Residue substitutions in an 88-residue minibinder modelled against an SsgA family regulator

The target was an SsgA family sporulation/cell division regulator from Streptomyces, and the sequence used may represent one domain of it.

Target sequence: MSVVEQYARAHVVTDSPEAEDAVPVLLRYDSEADPLSVHVNLPGLHEGPHDWEFSRDLMERGLSVPATSGGVSIWPCGRVQAVIEFHSAEGVEVMQFDSHALLRFLRRTYTAGAPVGR

Starting binder sequence: GRKSRPVEIPMFPINDERLKRTFREILNNAARLEGIKARFRIEDGKLILEEIEADSEEERERIIRLAEEYVESMKKVYEYLKKLEESQ

Modelled complex:
């Protein structure tokens, strides 16, 4: 079991009051293809990149303290929320998650990350 | 019924109007996800809680304390984002 996939509900944070509903964001980890990184697939509701790859360590650290690497910033909000900022040439997408969903995903990646032959 | 007068909580000043609106939306989303029935505004160095719905004075006080925690948490984030901006 090398692949972990999980949908997490996220709220797109914009200047516009129109985007209030949560959207599903696909979180993916493949221990055989890229054991150090996680993939986040954003819905196609914006002009910027929809697929993001960044280190698993960044996500883990960003759930405790603000952390930035490349075009991705992650920081906690209150007790149970986390924000991920995705910076590209097209602008900044800001997504707000339940931190427990992100923590559950991380735990699953560590459980599935033990090397297992296919 | 259970609605009450707005509450104003001291907050750090935010000089960037776009960031101010972003923080307002983040706080409203966080409150909604935690089951808090109140609406947040940010103006003039204050976090303003409107339309507070609480079944008791104890629940109202809990909502206010949670909002104060939000301000402290967001202050740390704001300082980080400002420092990051200065390094560019």

All structures and outcomes described here were computed, and no experiment has yet tested any of them.

The first mutant carried I26Y in helix 1 of the binder, and its predicted affinity decreased greatly relative to the parent sequence, the best design at that point. I26 had packed against V13, W75, C77, V83 and Q96 of the target, and its backbone had hydrogen-bonded to Q96. The model could not place Y26 reliably, so its new contacts are unknown. A plausible reason is that the larger, more polar tyrosine did not fit where isoleucine had been enclosed. I26 was retained.

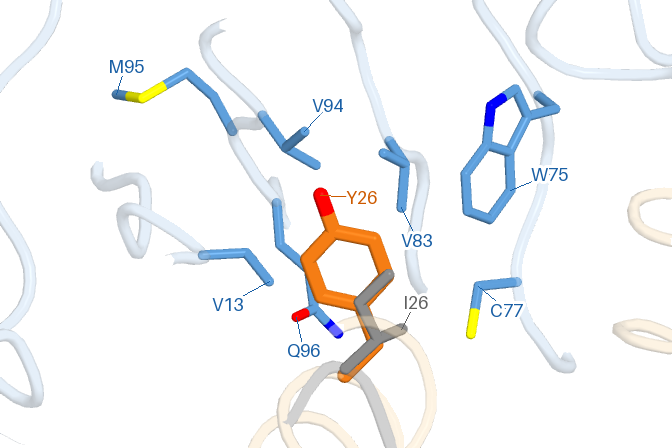
Close-up of I26Y, with the old side chain in gray, the new one in orange and target residues, including V13, W75, C77, V83 and Q96, in blue. These views use one predicted model apiece and draw its polar contacts as dashes; the discussion ignores those that don't recur across predictions.

Y80Q, in helix 2 of the binder, gave a mutant that was inferior to the parent sequence by the score. Y80 had packed on P66 and A67 of the target and formed hydrogen bonds with both the backbone and the side chain of T68. The position of Q80 was not predicted with confidence. Glutamine can still hydrogen-bond but has no aromatic ring, and the loss of that ring may account for the decrease. Y80 stayed in place.

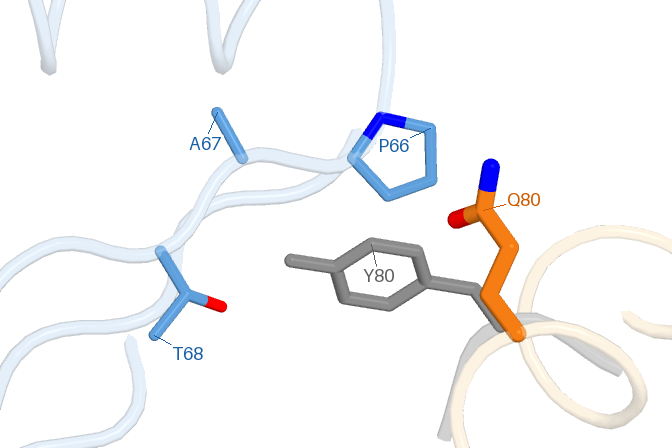
Close-up of Y80Q, showing target residues P66, A67 and T68.

The substitution R21L, in helix 1, left predicted affinity essentially unchanged. R21 had formed a salt bridge with D15, in a loop of the target, whereas L21 made almost no contact with that residue. Elsewhere, binder Y80 gained packing on T68, while binder S73 lost its hydrogen bond to the backbone of G78. The salt bridge was perhaps worth little overall in the model, although these other shifts may have masked its loss. The mutant was not carried forward.

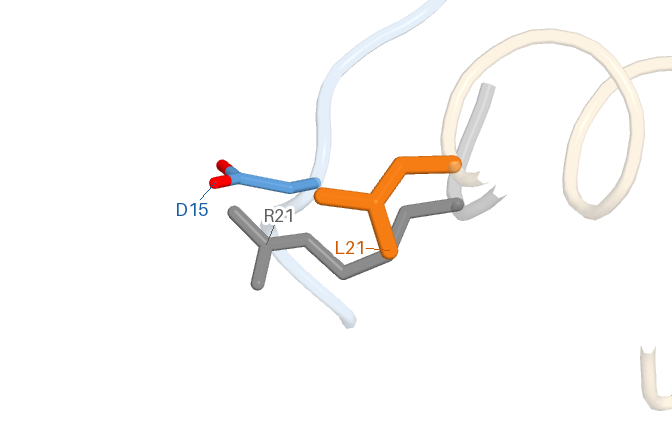
Close-up of R21L, showing target residue D15.

R32T, also in helix 1, produced a mutant far superior to the parent sequence by the score, and it became the new parent. R32 had hydrogen-bonded to H11 of the target; T32 had no lasting contact with the target at all. Binder F23 gained packing on W75 and Y70 gained packing on C77, while M74 lost its contact with W75. The model evidently did not need the long, charged arginine here, but these modest changes do not fully explain so large an increase.

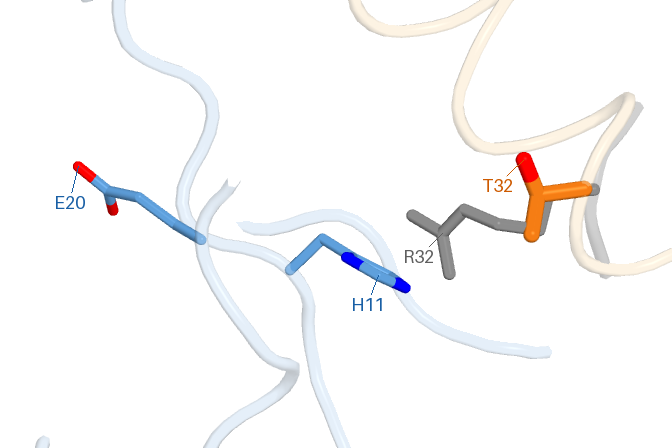
Close-up of R32T, showing target residues H11 and E20.

N29L + A31G + Y80F were combined in one mutant, for which predicted affinity increased, and all three substitutions were retained. In helix 1, L29 kept the packing of N29 on H11 and Q96 but gave up a hydrogen bond to Q96, and position 31 had no steady target contact before or after. In helix 2, F80 lost the hydrogen bonds of Y80 to T68 yet packed on P66, A67 and T68. R18 gained packing on V92, R21 a hydrogen bond to the backbone of T14, and T22 packing on W75. Against these, I26 lost its packing on V13 and Q96 and its backbone hydrogen bond to Q96. Greater hydrophobicity at positions 29 and 80 may have helped, but the three effects cannot be separated.

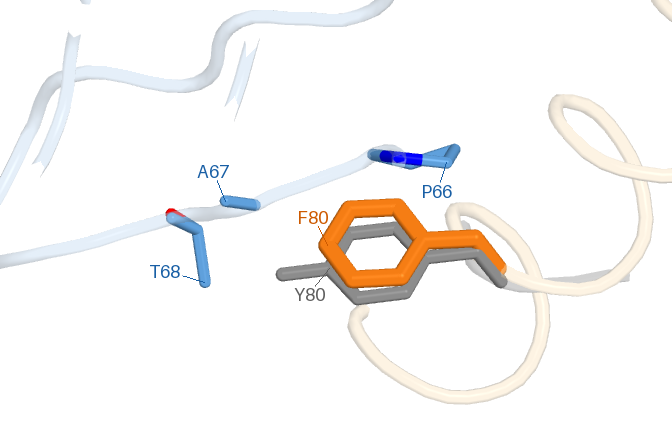
Close-up of Y80F, showing target residues P66, A67 and T68.

With E34L in helix 1, predicted affinity decreased greatly. Both E34 and L34 packed on V80 of the target, so the listed contact does not explain the result. One possible reason is charge: V80 is next in sequence to R79, and leucine removed a negative charge from the neighbourhood of that positive residue. E34 was kept.

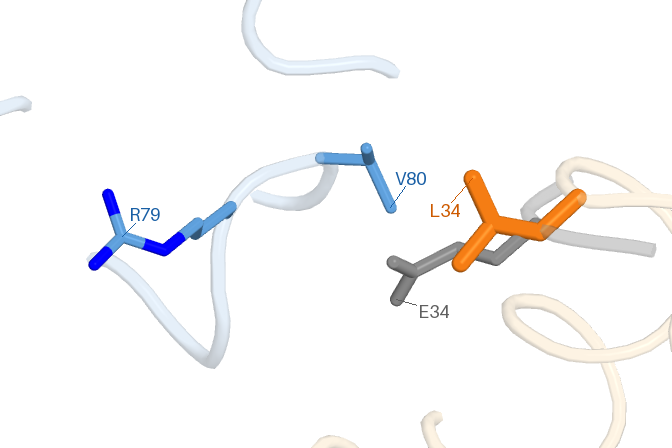
Close-up of E34L, showing target residues R79 and V80.

E34Y, at the same position, scored about level with the parent sequence. Y34 retained the packing on V80 and added contacts with Q81 and D98 of the target. At the same time, R18 lost its packing on V92, R21 its hydrogen bond to the backbone of T14, and I26 its packing on Q81. The large aromatic ring may have offset the missing charge through its wider contacts. As there was no clear gain, E34 remained.

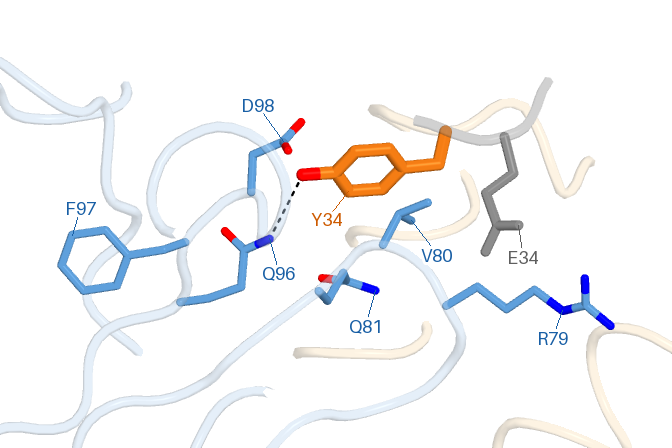
Close-up of E34Y, showing target residues that include V80, Q81 and D98.

The mutant with Y70F, in helix 2, was far inferior by the score. Y70 had packed on C77 and G78 of the target and hydrogen-bonded to Q81. This substitution removes only a hydroxyl group, yet the model gave no dependable position for F70. The likeliest reason is the loss of that polar group, without which the hydrogen bond to Q81 could not form. The parent sequence kept Y70.

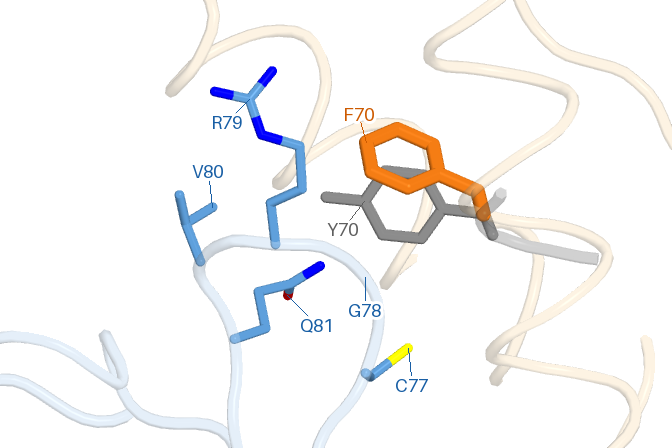
Close-up of Y70F, showing target residues C77, G78, R79, V80 and Q81.

R18Y, in helix 1, brought a large decrease in predicted affinity. R18 had packed on V92, in a strand of the target, but Y18 only grazed V94. Two neighbouring interactions also disappeared: the hydrogen bond from R21 to the backbone of T14 and the packing of E25 on V13. Tyrosine is aromatic and uncharged where arginine is long and positive, and it apparently found no equivalent contact. R18 was retained.

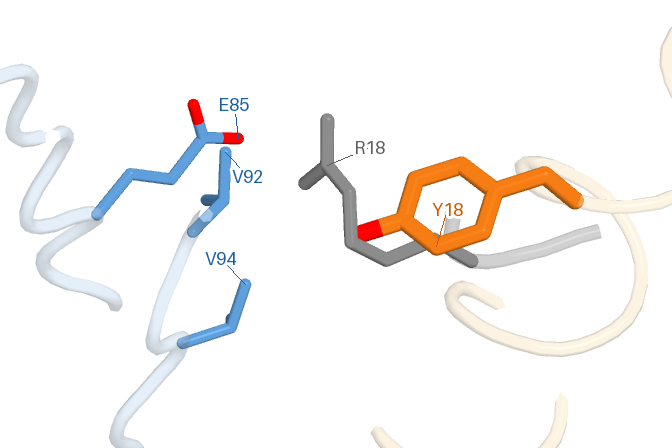
Close-up of R18Y, showing target residues E85, V92 and V94.

For E34T, predicted affinity again fell by a large margin. T34 lost the packing of E34 on V80 and had no steady contact with the target. The hydrogen bond from R21 to the backbone of T14 and the packing of I26 on Q81 were lost as well. Threonine is both shorter than glutamate and uncharged, so it may have given up reach and charge together. E34 remained in the parent sequence.

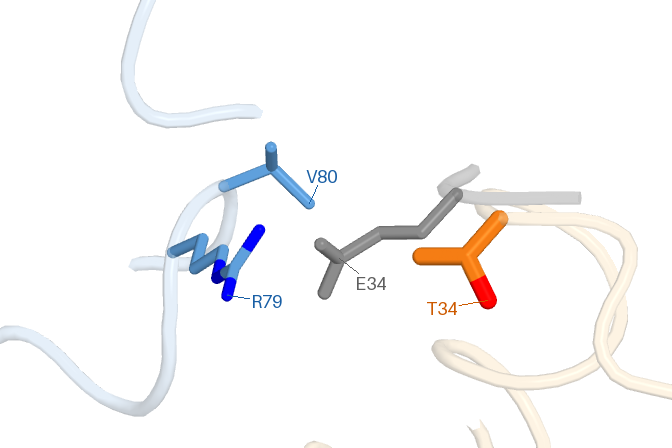
Close-up of E34T, showing target residues R79 and V80.

E25M, in helix 1, yielded a mutant superior to the parent sequence by the score, and M25 was carried forward. E25 had packed only on V13 of the target, whereas M25 packed on H11, V13 and Q96. A flexible, hydrophobic side chain probably suited this patch better than a charged one, since it kept the contact with the valine and added two others.

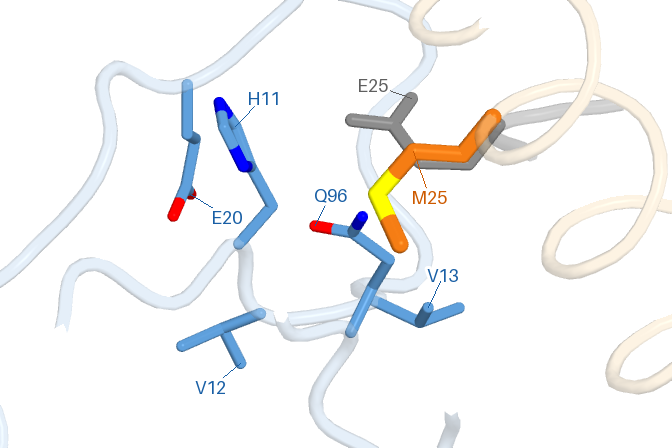
Close-up of E25M, showing target residues that include H11, V13 and Q96.

V77A, in helix 2, had no appreciable effect on predicted affinity. Both V77 and the smaller A77 packed on W75 of the target. In the mutant, binder L81 additionally packed on W75 and E85, which may have compensated for the reduced side chain at position 77. V77 was kept.

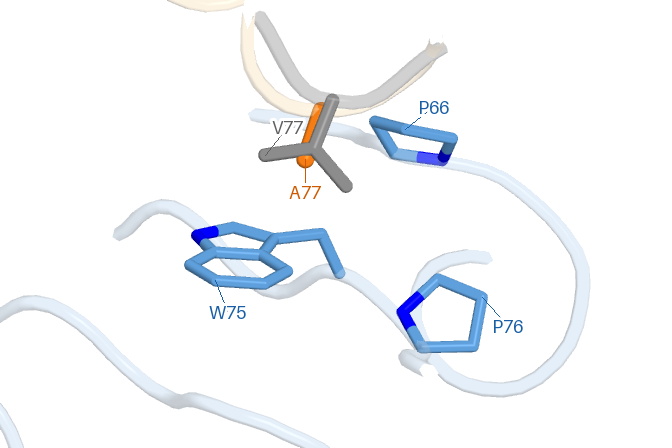
Close-up of V77A, showing target residues P66, W75 and P76.

R21Y + T22S + F80L were tested together, and the mutant was far inferior by the score. In the parent sequence, R21 formed a salt bridge with D15 and hydrogen-bonded to the backbone of T14, T22 packed on V13 and W75, and F80 packed on P66, A67 and T68. None of the three new side chains was placed with confidence. The loss of charge at position 21 and of the aromatic ring at position 80 are both possible contributors, but the decrease cannot be assigned to either. None of the three was adopted.

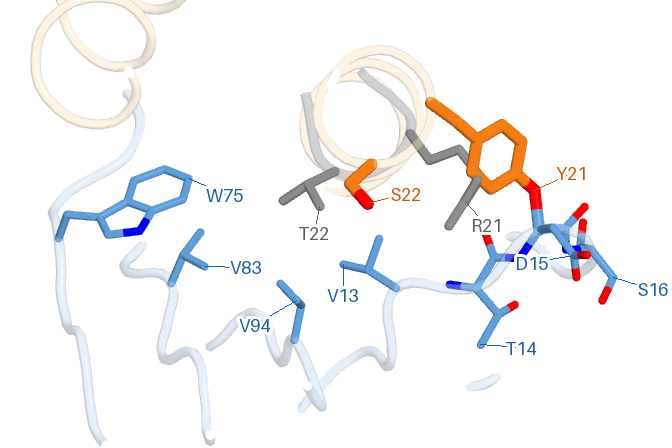
Close-up of R21Y and T22S, showing target residues that include V13, T14, D15 and W75.

F80R lowered predicted affinity. Of the three target residues on which F80 had packed, R80 kept only P66, losing A67 and T68, and binder L84 also lost its packing on T68. A charged, non-aromatic side chain was probably a poor replacement for phenylalanine on this largely nonpolar patch. F80 was retained.

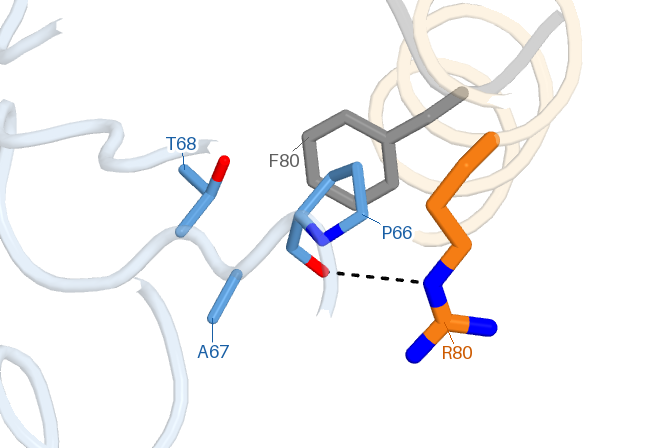
Close-up of F80R, showing target residues P66, A67 and T68.

T22V + L33M + E34R, all in helix 1, gave a mutant with much lower predicted affinity. V22 kept the packing of T22 on V13 and W75, M33 exchanged a contact with V80 for one with D98 while keeping Q81, and R34 still packed on V80. Other contacts were lost: the hydrogen bond from R21 to the backbone of T14, and the packing of Y70 and S73 on C77. Placing a positive charge at position 34, near R79 of the target, may have been unfavourable, although the combination does not isolate it. The parent sequence was unchanged.

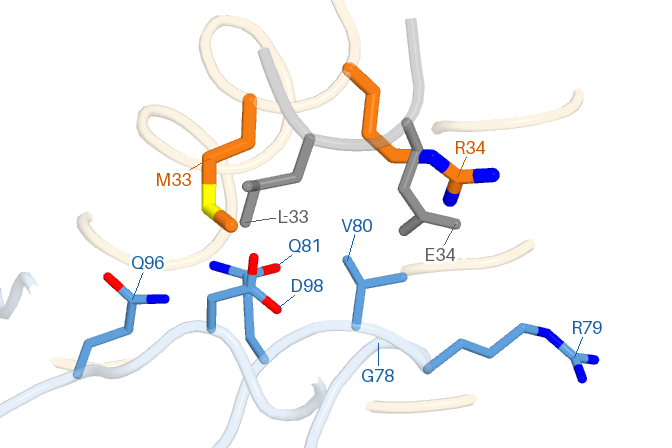
Close-up of L33M and E34R, showing target residues that include R79, V80, Q81 and D98.

With L81E, in helix 2, the score was practically the same as that of the parent sequence. L81 had scarcely touched E85 of the target, and E81 placed a second negative charge close to it. That pairing should be unfavourable, but T22 gained packing on V83, which may have balanced it. L81 was kept.

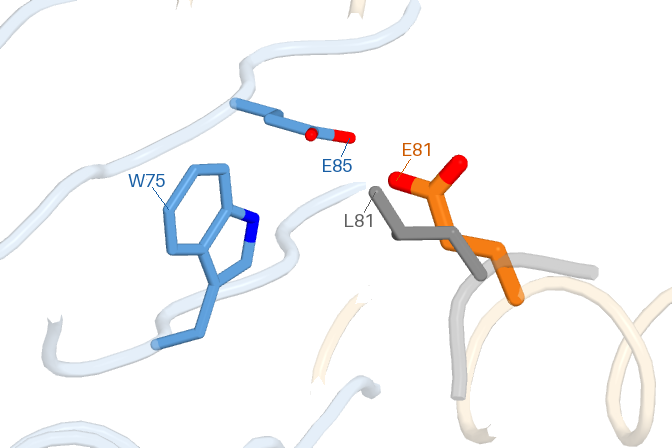
Close-up of L81E, showing target residues W75 and E85.

The best design overall was therefore the E25M mutant, which also carried R32T, N29L, A31G and Y80F. By the score it was far superior to the starting design, and its interface was predicted with confidence.

Final binder sequence: GRKSRPVEIPMFPINDERLKRTFRMILNLAGTLEGIKARFRIEDGKLILEEIEADSEEERERIIRLAEEYVESMKKVYEFLKKLEESQ

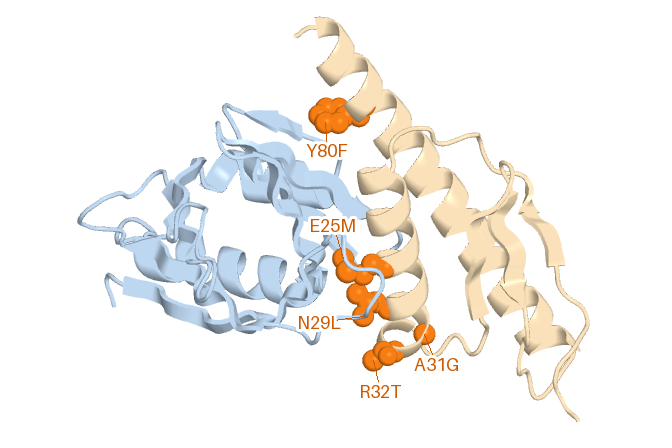
The whole final complex, with the target in pale blue, the binder in pale orange and the side chains that differ from the starting design as orange spheres.

Taken together, the predictions favour a binder that covers the nonpolar surface of this target while keeping a few well-placed polar groups. In helix 1, I26 packed on W75, C77, Q81 and V83, and tyrosine was strongly disfavoured there. Methionine was preferred to glutamate at position 25, beside H11, V13 and Q96. Leucine at position 29 and phenylalanine at position 80 appear suitable, but they were introduced together with A31G, so their separate contributions are unknown. At position 80, over P66, A67 and T68, glutamine and arginine were each inferior to the aromatic residue they replaced.

Polar character mattered most clearly at position 70, where the tyrosine hydroxyl, hydrogen-bonded to Q81, should be kept. Position 34, against V80 and near R79, favoured glutamate; tyrosine was tolerated, leucine and threonine were strongly disfavoured, and arginine is best avoided, though it was tested only in combination. Arginine was preferred to tyrosine at position 18. An arginine at position 32 is also best avoided, for reasons the contacts do not make clear. Positions 77 and 81 tolerated the single changes tried, as did position 21 in the original background, so they appear less critical in the model.